User: A phenylalanine sits between an aspartate and a proline in a loop of my target, the GreA/GreB C-terminal domain-containing transcription elongation factor from Rhizobiaceae. How does this 84-residue minibinder meet it?

Target: MTTPLLCYLTTNDHAILREILDQDPRDKAYSRLLRRKLSQAEIYSPRNVPGDVVTINSRVTFCVDAGAPRTANVVRNESLDFPIYTVSVRSLMGLGLLGMRTGGTIVVETERGGSQKLNVIRLDSQAPAPHQRDDRRCETSVSWTRARVHQ

Starting binder: SMERKRILRLYAKHLQKLIAGKKSPDEVFEQFKRELEGYESESLKRRAESKFKELRDHAKEEAREEFKKQSREVVKMVEKLLAQ

This is the structural model for those sequences.
């Protein structure tokens, strides 16, 4: 019996992951995790996503296995002009962190076939809501952006 | 561009100061901002300042040894960009 993956995505982050999936990533471990997150995620508008969810452009403190805490910005793409320490959602680690909540854990495969456990300690900041066109669905009685069962 | 590379060198110089830890992260960031004022491109200055502010925040929030390890990787990224 497979335990459901707890994953919480904003509409923007969901769209980004869909774009990555449409590009047909070659790494099989990455593709499996991507498909699993897209199939099982609860989806929220940026205004309604819980404040402790890792979103793209969030700064998160987390542990890998029993290691010391690390802090990184979760990004879609690494900066091309002035680098900082980032973890891209195009990597297994970044994809693993995306959509988790504080206190959550996930085991992700590594590229060499092993696994590592990610544990989100805290969200140091969450990305502000983007200035996207307001989707009329986000303003209805039961917002579908939260998987039609959340506000 | 020549100005972008000059700002990148300034960025790496001050990141090394964060790694060294002889001055507080806030003091290093304020010095970076003062030296940045000498450059012309407001767009480059704004982006460099914004990214360095994130590094300053990491220096304040992370365990010291982990910050050093991660920041040495950022220095390597800057060196690669400068070599282009």
């Amino acid at each position: 019996m497979t335990t459901p993956l707890l994953c919480y995505l904003t509409t923007n982050d969901h769209a980004i992951l869909r774009e990555i999936l449409d590009q047909d990533p070659r790494d099989k471990a990455y593709s499996r995790l991507l498909r699993r997150k897209l199939s099982q995620a609860e989806i929220y508008s940026p205004r309604n996503v819980p404040g402790d969810v890792v979103t793209i452009n969030s700064r998160v403190t987390f542990c890998v296995d029993a290691g010391a805490p690390r802090t990184a910005n979760v990004v879609r793409n690494e900066s091309l002009d002035f680098p900082i320490y980032t973890v891209s959602v195009r990597s297994l680690m970044g994809l693993g962190l995306l959509g988790m909540r504080t206190g959550g854990t996930i085991v992700v495969e590594t590229e060499r076939g092993g696994s590592q456990k990610l544990n989100v300690i805290r969200l140091d900041s969450q990305a502000p809501a983007p200035h996207q066109r307001d989707d009329r669905r986000c303003e209805t009685s039961v917002s579908w952006t939260r998987a039609r069962v959340h506000q | 561009s020549m100005e972008r590379k000059r700002i990148l060198r300034l960025y790496a110089k001050h990141l090394q100061k964060l790694i060294a830890g002889k001055k507080s992260p806030d003091e290093v960031f304020e010095q970076f901002k003062r030296e940045l004022e000498g450059y012309e491109s407001e767009s480059l200055k704004r982006r460099a300042e914004s990214k360095f502010k994130e590094l300053r925040d990491h220096a304040k929030e992370e365990a010291r040894e982990e910050f050093k390890k991660q920041s040495r990787e950022v220095v390597k990224m800057v060196e690669k960009l400068l070599a282009q």

Advisor: Binder helices 1, 3 and 4 surround the target loop from Asp81 to Tyr85, including that phenylalanine, Phe82. Helix 3 also reaches target strand residues Arg59, Thr71 and Asn73. All structures and binding effects here are computed, not measured. Residues are the binder's unless marked as the target's, and each step modifies the incumbent, the best design so far.

User: How does Gln70→Val compare with the starting design in predicted affinity?

Advisor: It matches it closely. Either side chain in helix 4 rests against target Tyr85, so this contact seems not to need the amide.

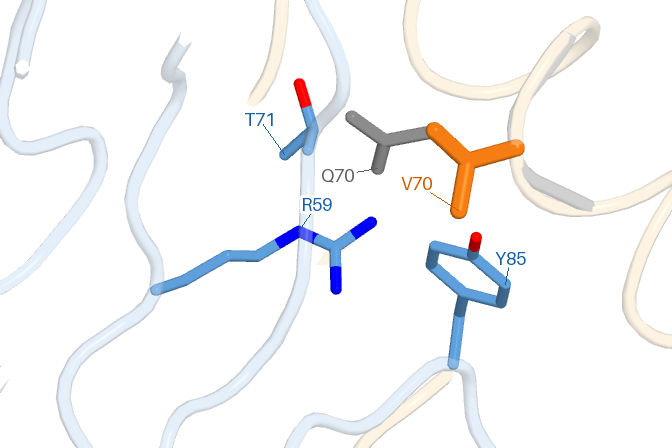
Gln70→Val near target Arg59, Thr71 and Tyr85, with the old side chain gray, the new one orange and target residues blue. The close-ups each come from a single predicted structure, whose polar contacts are dashed; the description keeps to bonds found in a majority of the models.

User: Say whether Ala48→Pro + Leu81→Tyr hurts or helps.

Advisor: It hurts predicted binding badly, leaving no reliable pose. Ala48 touches target Phe82, and Leu81 touches target Pro83. Proline may disrupt helix 3, but the two replacements cannot be judged separately.

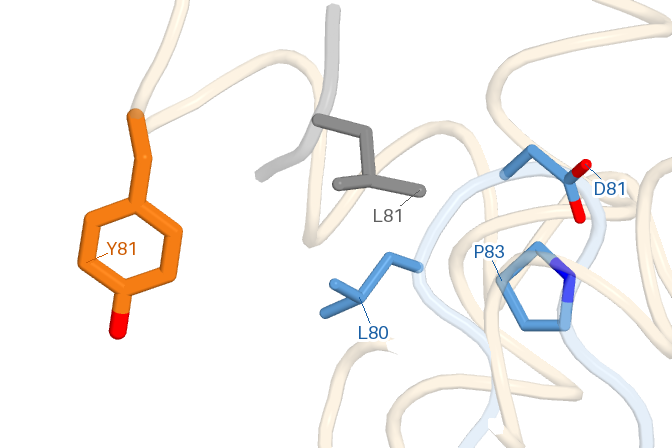
Leu81→Tyr superimposed on the earlier pose, beside target Leu80, Asp81 and Pro83.

User: Does His58→Phe + Glu62→Met + Met77→Arg bind more tightly than the incumbent?

Advisor: Yes, more tightly in the prediction, and it becomes the incumbent. Phe58 gives up histidine's hydrogen bond to target Asn73, keeps target Arg59 and Thr71, and reaches target Tyr85, as Leu55 and Phe67 now do. Met62, in a loop, stays against target Thr71, while Arg77 adds a hydrogen bond to the backbone of target Ile84. Fuller nonpolar cover of the tyrosine may help, though no single replacement can take the credit.

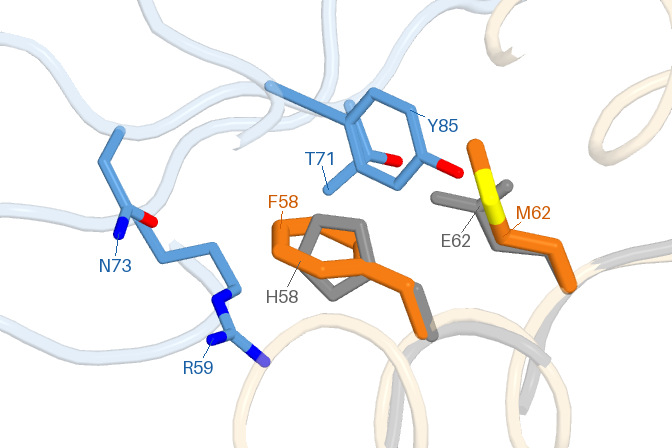
His58→Phe and Glu62→Met with target Arg59, Thr71, Asn73 and Tyr85.

User: Does Arg4→Lys help or hurt?

Advisor: Neither, as modelled. Arginine in helix 1 only grazes target Asp81. Lysine keeps the charge and makes fuller contact, with no evident benefit.

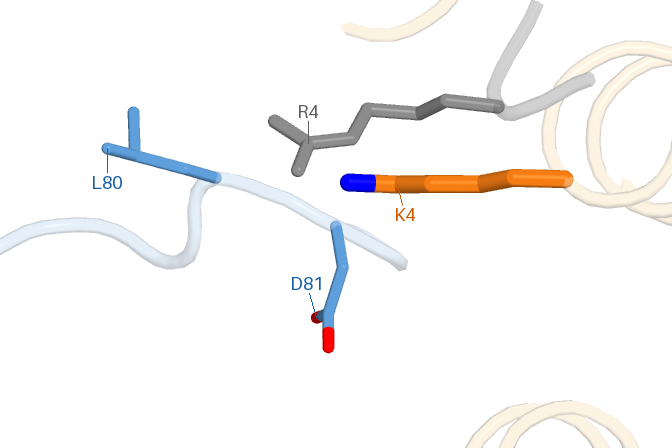
Arg4→Lys beside target Leu80 and Asp81.

User: Evaluate Arg46→Lys: better binder, worse binder, or equivalent?

Advisor: Predicted equivalent. Neither side chain at this helix 3 position holds a lasting contact with the target.

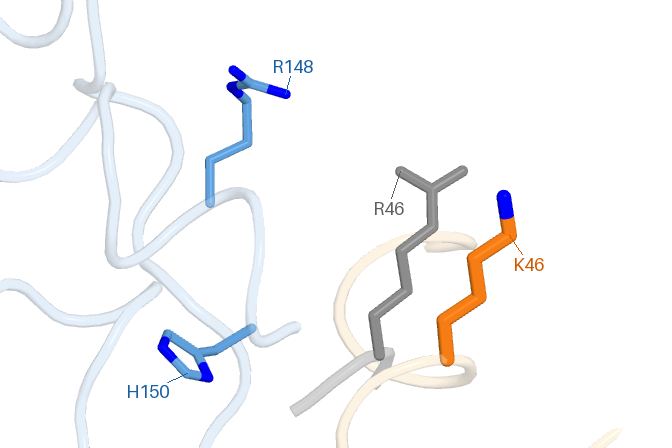
Arg46→Lys, shown with target Arg148 and His150.

User: Sort Leu81→Phe: stronger, weaker, or no change?

Advisor: No change is expected. Leucine in helix 4 meets target Leu80, Asp81 and Pro83. The ring keeps only the proline, so extra bulk apparently buys nothing.

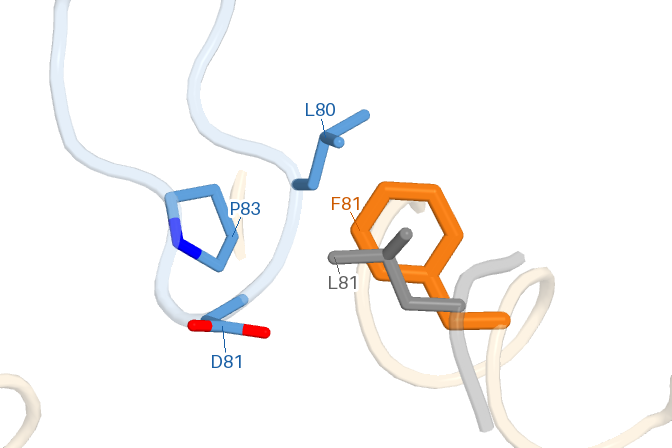
Leu81→Phe with target Leu80, Asp81 and Pro83.

User: How does Leu8→Asp compare with the incumbent?

Advisor: It falls far short in predicted affinity. Leucine in helix 1 lies against target Phe82, whereas aspartate meets target Leu80 in a changed pose. Burying a charge beside the ring is probably too costly.

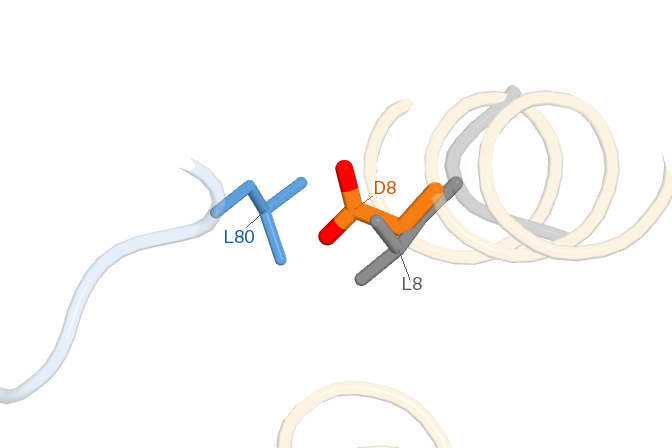
Leu8→Asp near target Leu80, with the old binder superimposed on the new pose.

User: Say whether Tyr11→His + Glu54→Arg + Gln70→Ala hurts or helps.

Advisor: It hurts, by prediction. His11 preserves tyrosine's contacts, including the hydrogen bond to the backbone of target Pro83. Arg54 loses a salt bridge to target Arg59 and a hydrogen bond to target Asn73. Ala70 loses contact with target Arg70 and a hydrogen bond to the backbone of target Thr71. The charge reversal is a plausible cause, but is not isolated.

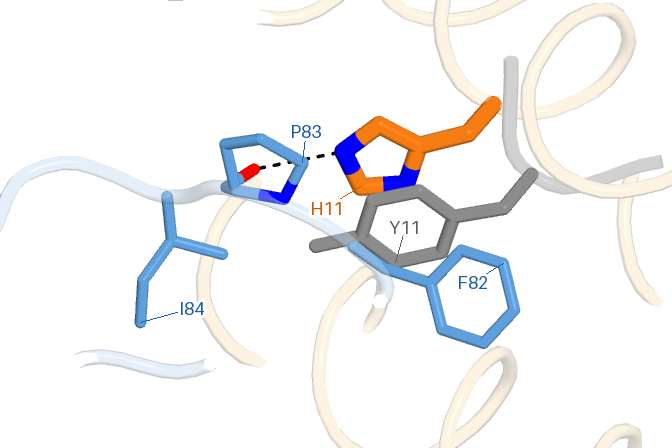
Tyr11→His with target Phe82, Pro83 and Ile84.

User: Does Ile7→Phe bind more tightly?

Advisor: No, about as tightly in the model. Both residues press on target Phe82 from helix 1, suggesting that either nonpolar shape serves.

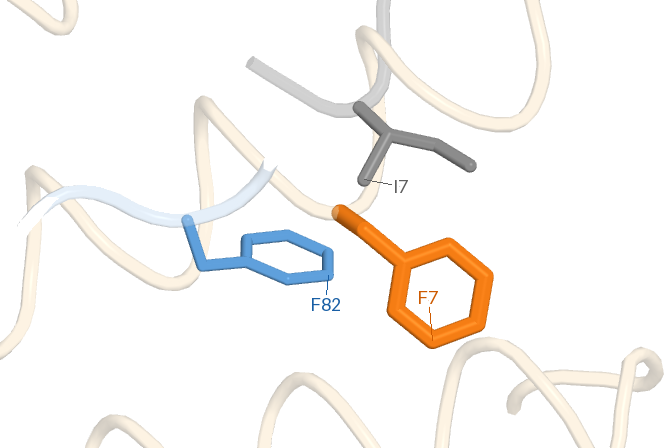
Ile7→Phe next to target Phe82.

User: Does Arg4→Glu help or hurt?

Advisor: Neither, computationally. Glutamate, like arginine, merely brushes target Asp81. With lysine also neutral in effect, charge seems unimportant here.

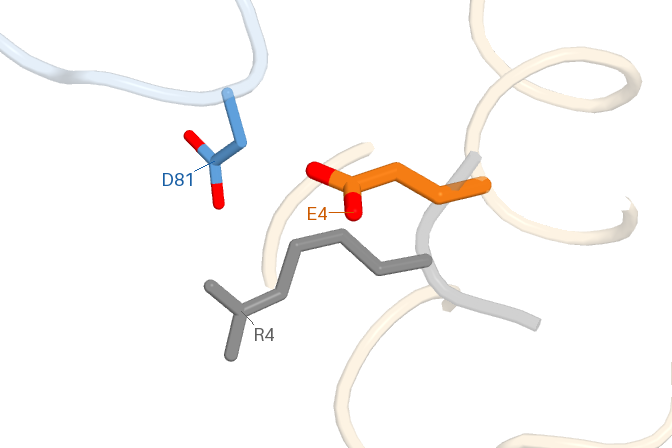
Arg4→Glu near target Asp81.

User: Evaluate Ser71→Gly: better, worse, or equivalent?

Advisor: A better binder by prediction, and the new incumbent. Serine in helix 4 hydrogen-bonds to target Tyr85. Glycine does so through its backbone, as Phe67 now does too. Met62 also reaches that tyrosine, and Phe58 reaches target Ile84. Removing the side chain probably lets the tyrosine settle closer to the helix.

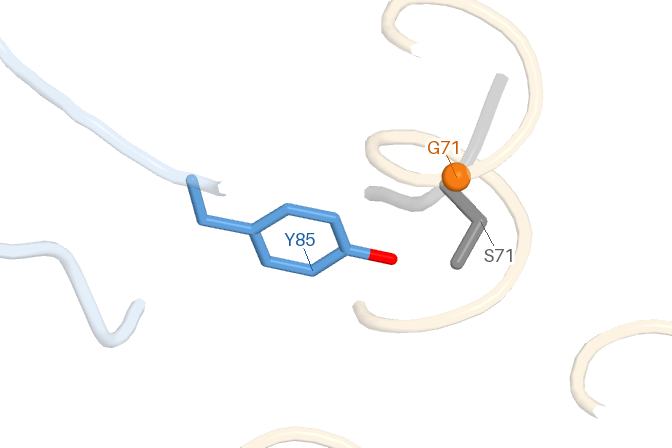
Ser71→Gly beside target Tyr85.

User: Sort Glu54→Ile: stronger, weaker, or no change?

Advisor: Much weaker, as predicted. Isoleucine in helix 3 still touches target Ile84, but cannot form glutamate's salt bridge to target Arg59 or hydrogen bond to target Asn73. Phe58 also loses target Ile84. This fits the earlier variant containing Arg54: the carboxylate appears to matter.

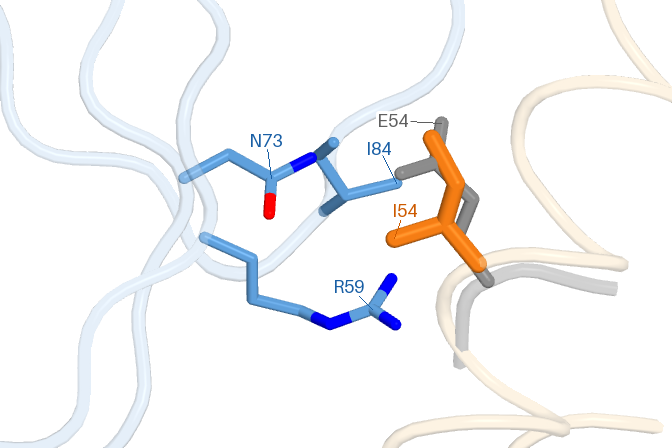
Glu54→Ile with target Arg59, Asn73 and Ile84.

User: How does Ala48→Glu compare with the incumbent?

Advisor: Its computed binding falls far short, and no dependable pose emerges. Alanine sits directly against target Phe82, where a longer, charged side chain probably cannot fit. Both variants that replace this alanine lose the pose.

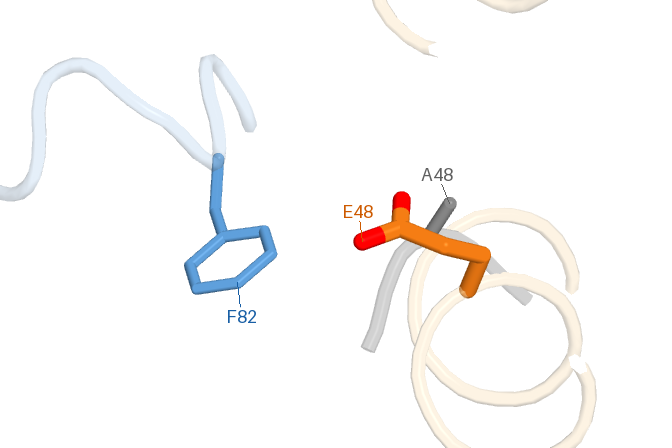
Ala48→Glu beside target Phe82.

User: Say whether Glu61→Ser + Ala63→Pro hurts or helps.

Advisor: It helps predicted binding, and both are carried forward. Glu61, ending helix 3, pairs with target Arg59 but lies near the like-charged target Asp124. Serine drops both interactions and skims target Thr71 and Arg122. In the loop, Pro63 meets target Pro69, where alanine had no stable contact. Less repulsion, a stiffer loop or the new contact could each contribute.

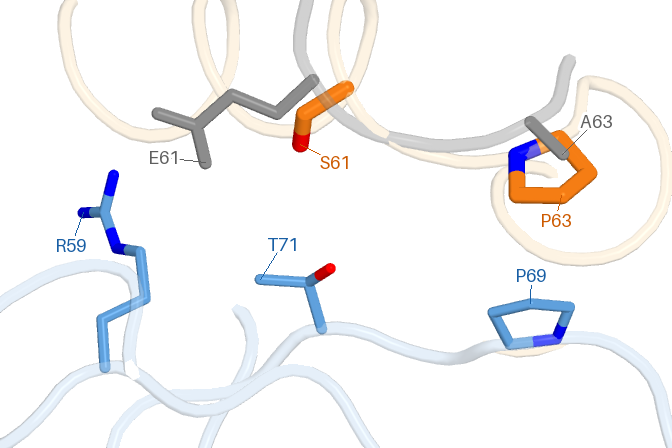
Glu61→Ser and Ala63→Pro with target Arg59, Pro69 and Thr71.

User: Does Ile7→Gly + Asp57→Gln + Phe58→Asn bind more tightly?

Advisor: No, less tightly in the prediction. Gly7 nearly loses target Phe82, while position 57 only grazes target Arg59 either way. Asn58 hydrogen-bonds to that arginine but surrenders the ring's packing against it and target Thr71, Ala72, Ile84 and Tyr85. Lost nonpolar contact at 7, 58 or both is the likely cost.

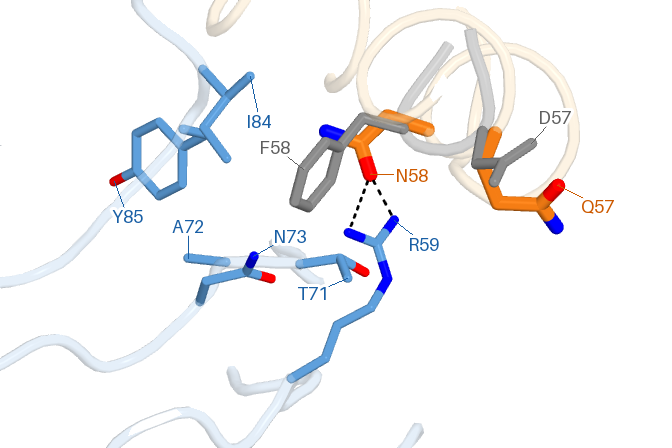
Phe58→Asn and Asp57→Gln with target Arg59, Thr71, Ala72, Asn73, Ile84 and Tyr85.

User: Does Val78→Thr help or hurt?

Advisor: It helps in the model and joins the incumbent. Threonine, similar in shape but bearing a hydroxyl, keeps valine's contact from helix 4 to target Pro83, while Leu44 loses target Phe82. These contacts do not explain the gain.

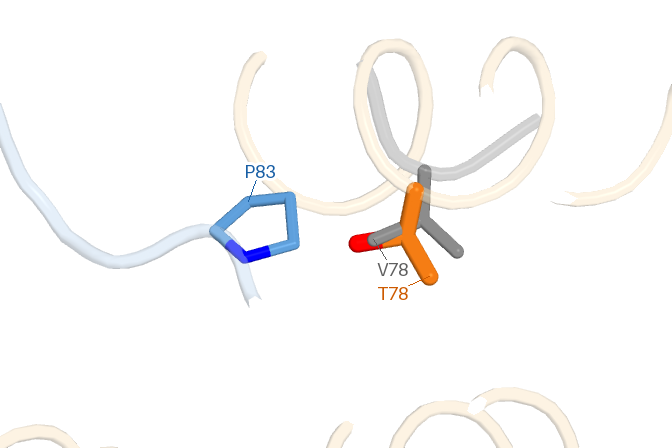
Val78→Thr against target Pro83.

User: Evaluate Arg77→Asn: better, worse, or equivalent?

Advisor: Equivalent in predicted binding, so arginine stays. Its earlier hydrogen bond is absent from this incumbent, and both residues simply lean on target Pro83. The positive charge looks dispensable.

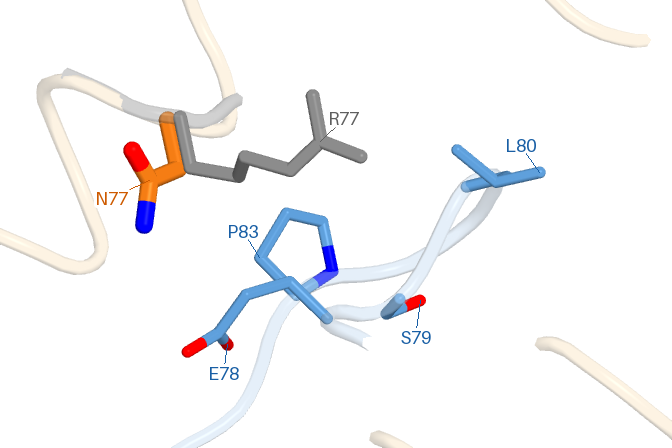
Arg77→Asn with target Glu78, Ser79, Leu80 and Pro83.

User: Sort Leu55→Arg + Pro63→Phe + Val74→Ser: stronger, weaker, or no change?

Advisor: Predicted far weaker, without a credible pose. Leu55 and Val74 both cover target Ile84 and Tyr85, the valine also touches target Pro83, and Pro63 meets target Pro69. Putting charged and polar groups into that nonpolar patch may be responsible, though the loop change could contribute.

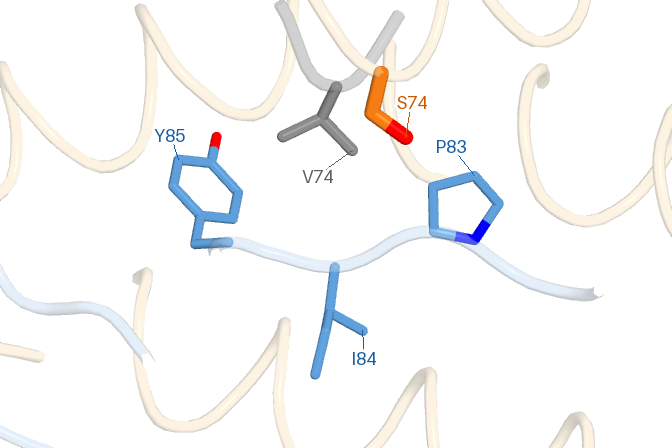
Val74→Ser superimposed on the earlier pose, with target Pro83, Ile84 and Tyr85.

User: How does Tyr11→Trp + Pro63→Tyr + Phe67→Leu compare with the incumbent?

Advisor: It falls far short in modelled affinity. Trp11 adds contact with target Ile84 but loses the hydrogen bond to the backbone of target Pro83. Tyr63 scarcely reaches target Pro69, and Leu67 loses the backbone hydrogen bond and most contact with target Tyr85. Glu54's salt bridge also disappears. With so much loosened, no one replacement can be blamed.

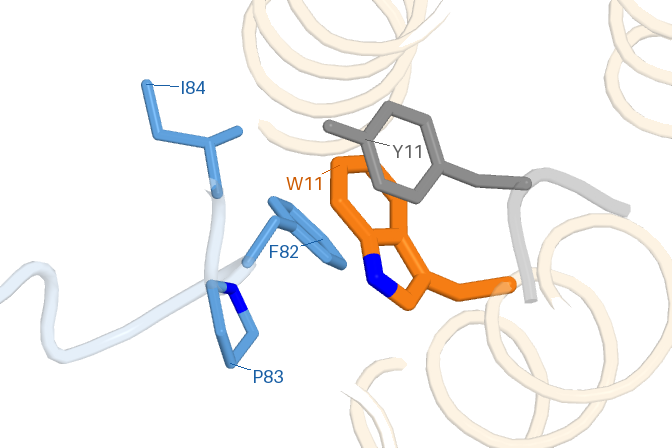
Tyr11→Trp with target Phe82, Pro83 and Ile84.

User: Which design is best overall?

Advisor: The incumbent carrying His58→Phe + Glu61→Ser + Glu62→Met + Ala63→Pro + Ser71→Gly + Met77→Arg + Val78→Thr. Its predicted binding is far better than the starting design's, and its interface is modelled with confidence.

Final binder: SMERKRILRLYAKHLQKLIAGKKSPDEVFEQFKRELEGYESESLKRRAESKFKELRDFAKSMPREEFKKQGREVVKRTEKLLAQ

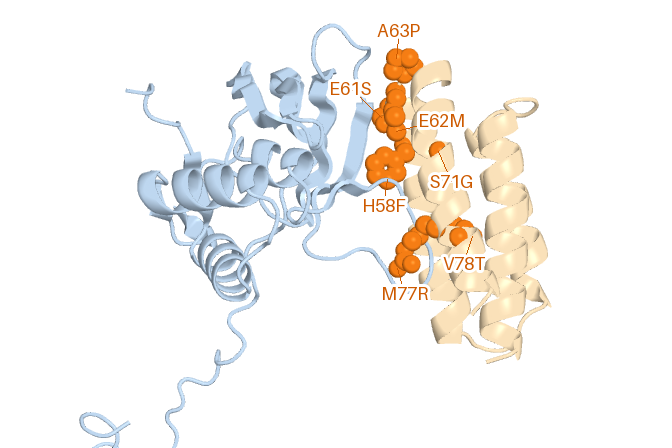
The whole final complex, with the target pale blue, the binder pale orange and side chains that differ from the start as orange spheres.

User: What does this target want from a binder?

Advisor: The predictions favor a close, largely nonpolar fit around the target loop from Phe82 to Tyr85. Target Phe82 takes Leu8, a small Ala48 and a hydrophobic residue at 7. Target Ile84 and Tyr85 are covered by Leu55, Phe58 and Val74, with Met62 and Phe67 also on the tyrosine, although the evidence for these comes from combined replacements. Glycine at 71 appears to give the tyrosine room.

Among polar contacts, the predictions favor Glu54 facing target Arg59 and Asn73 and, less certainly, a side chain at 11 that hydrogen-bonds to the backbone of target Pro83. They also favor Ser61 with Pro63, and threonine at 78. Positions 4, 46, 70, 77 and 81 each tolerate at least one alternative.

They argue against acidic residues at 8 or 48, against losing the carboxylate at 54 and, more tentatively, against proline at 48 or polar replacements in the patch covering target Ile84 and Tyr85.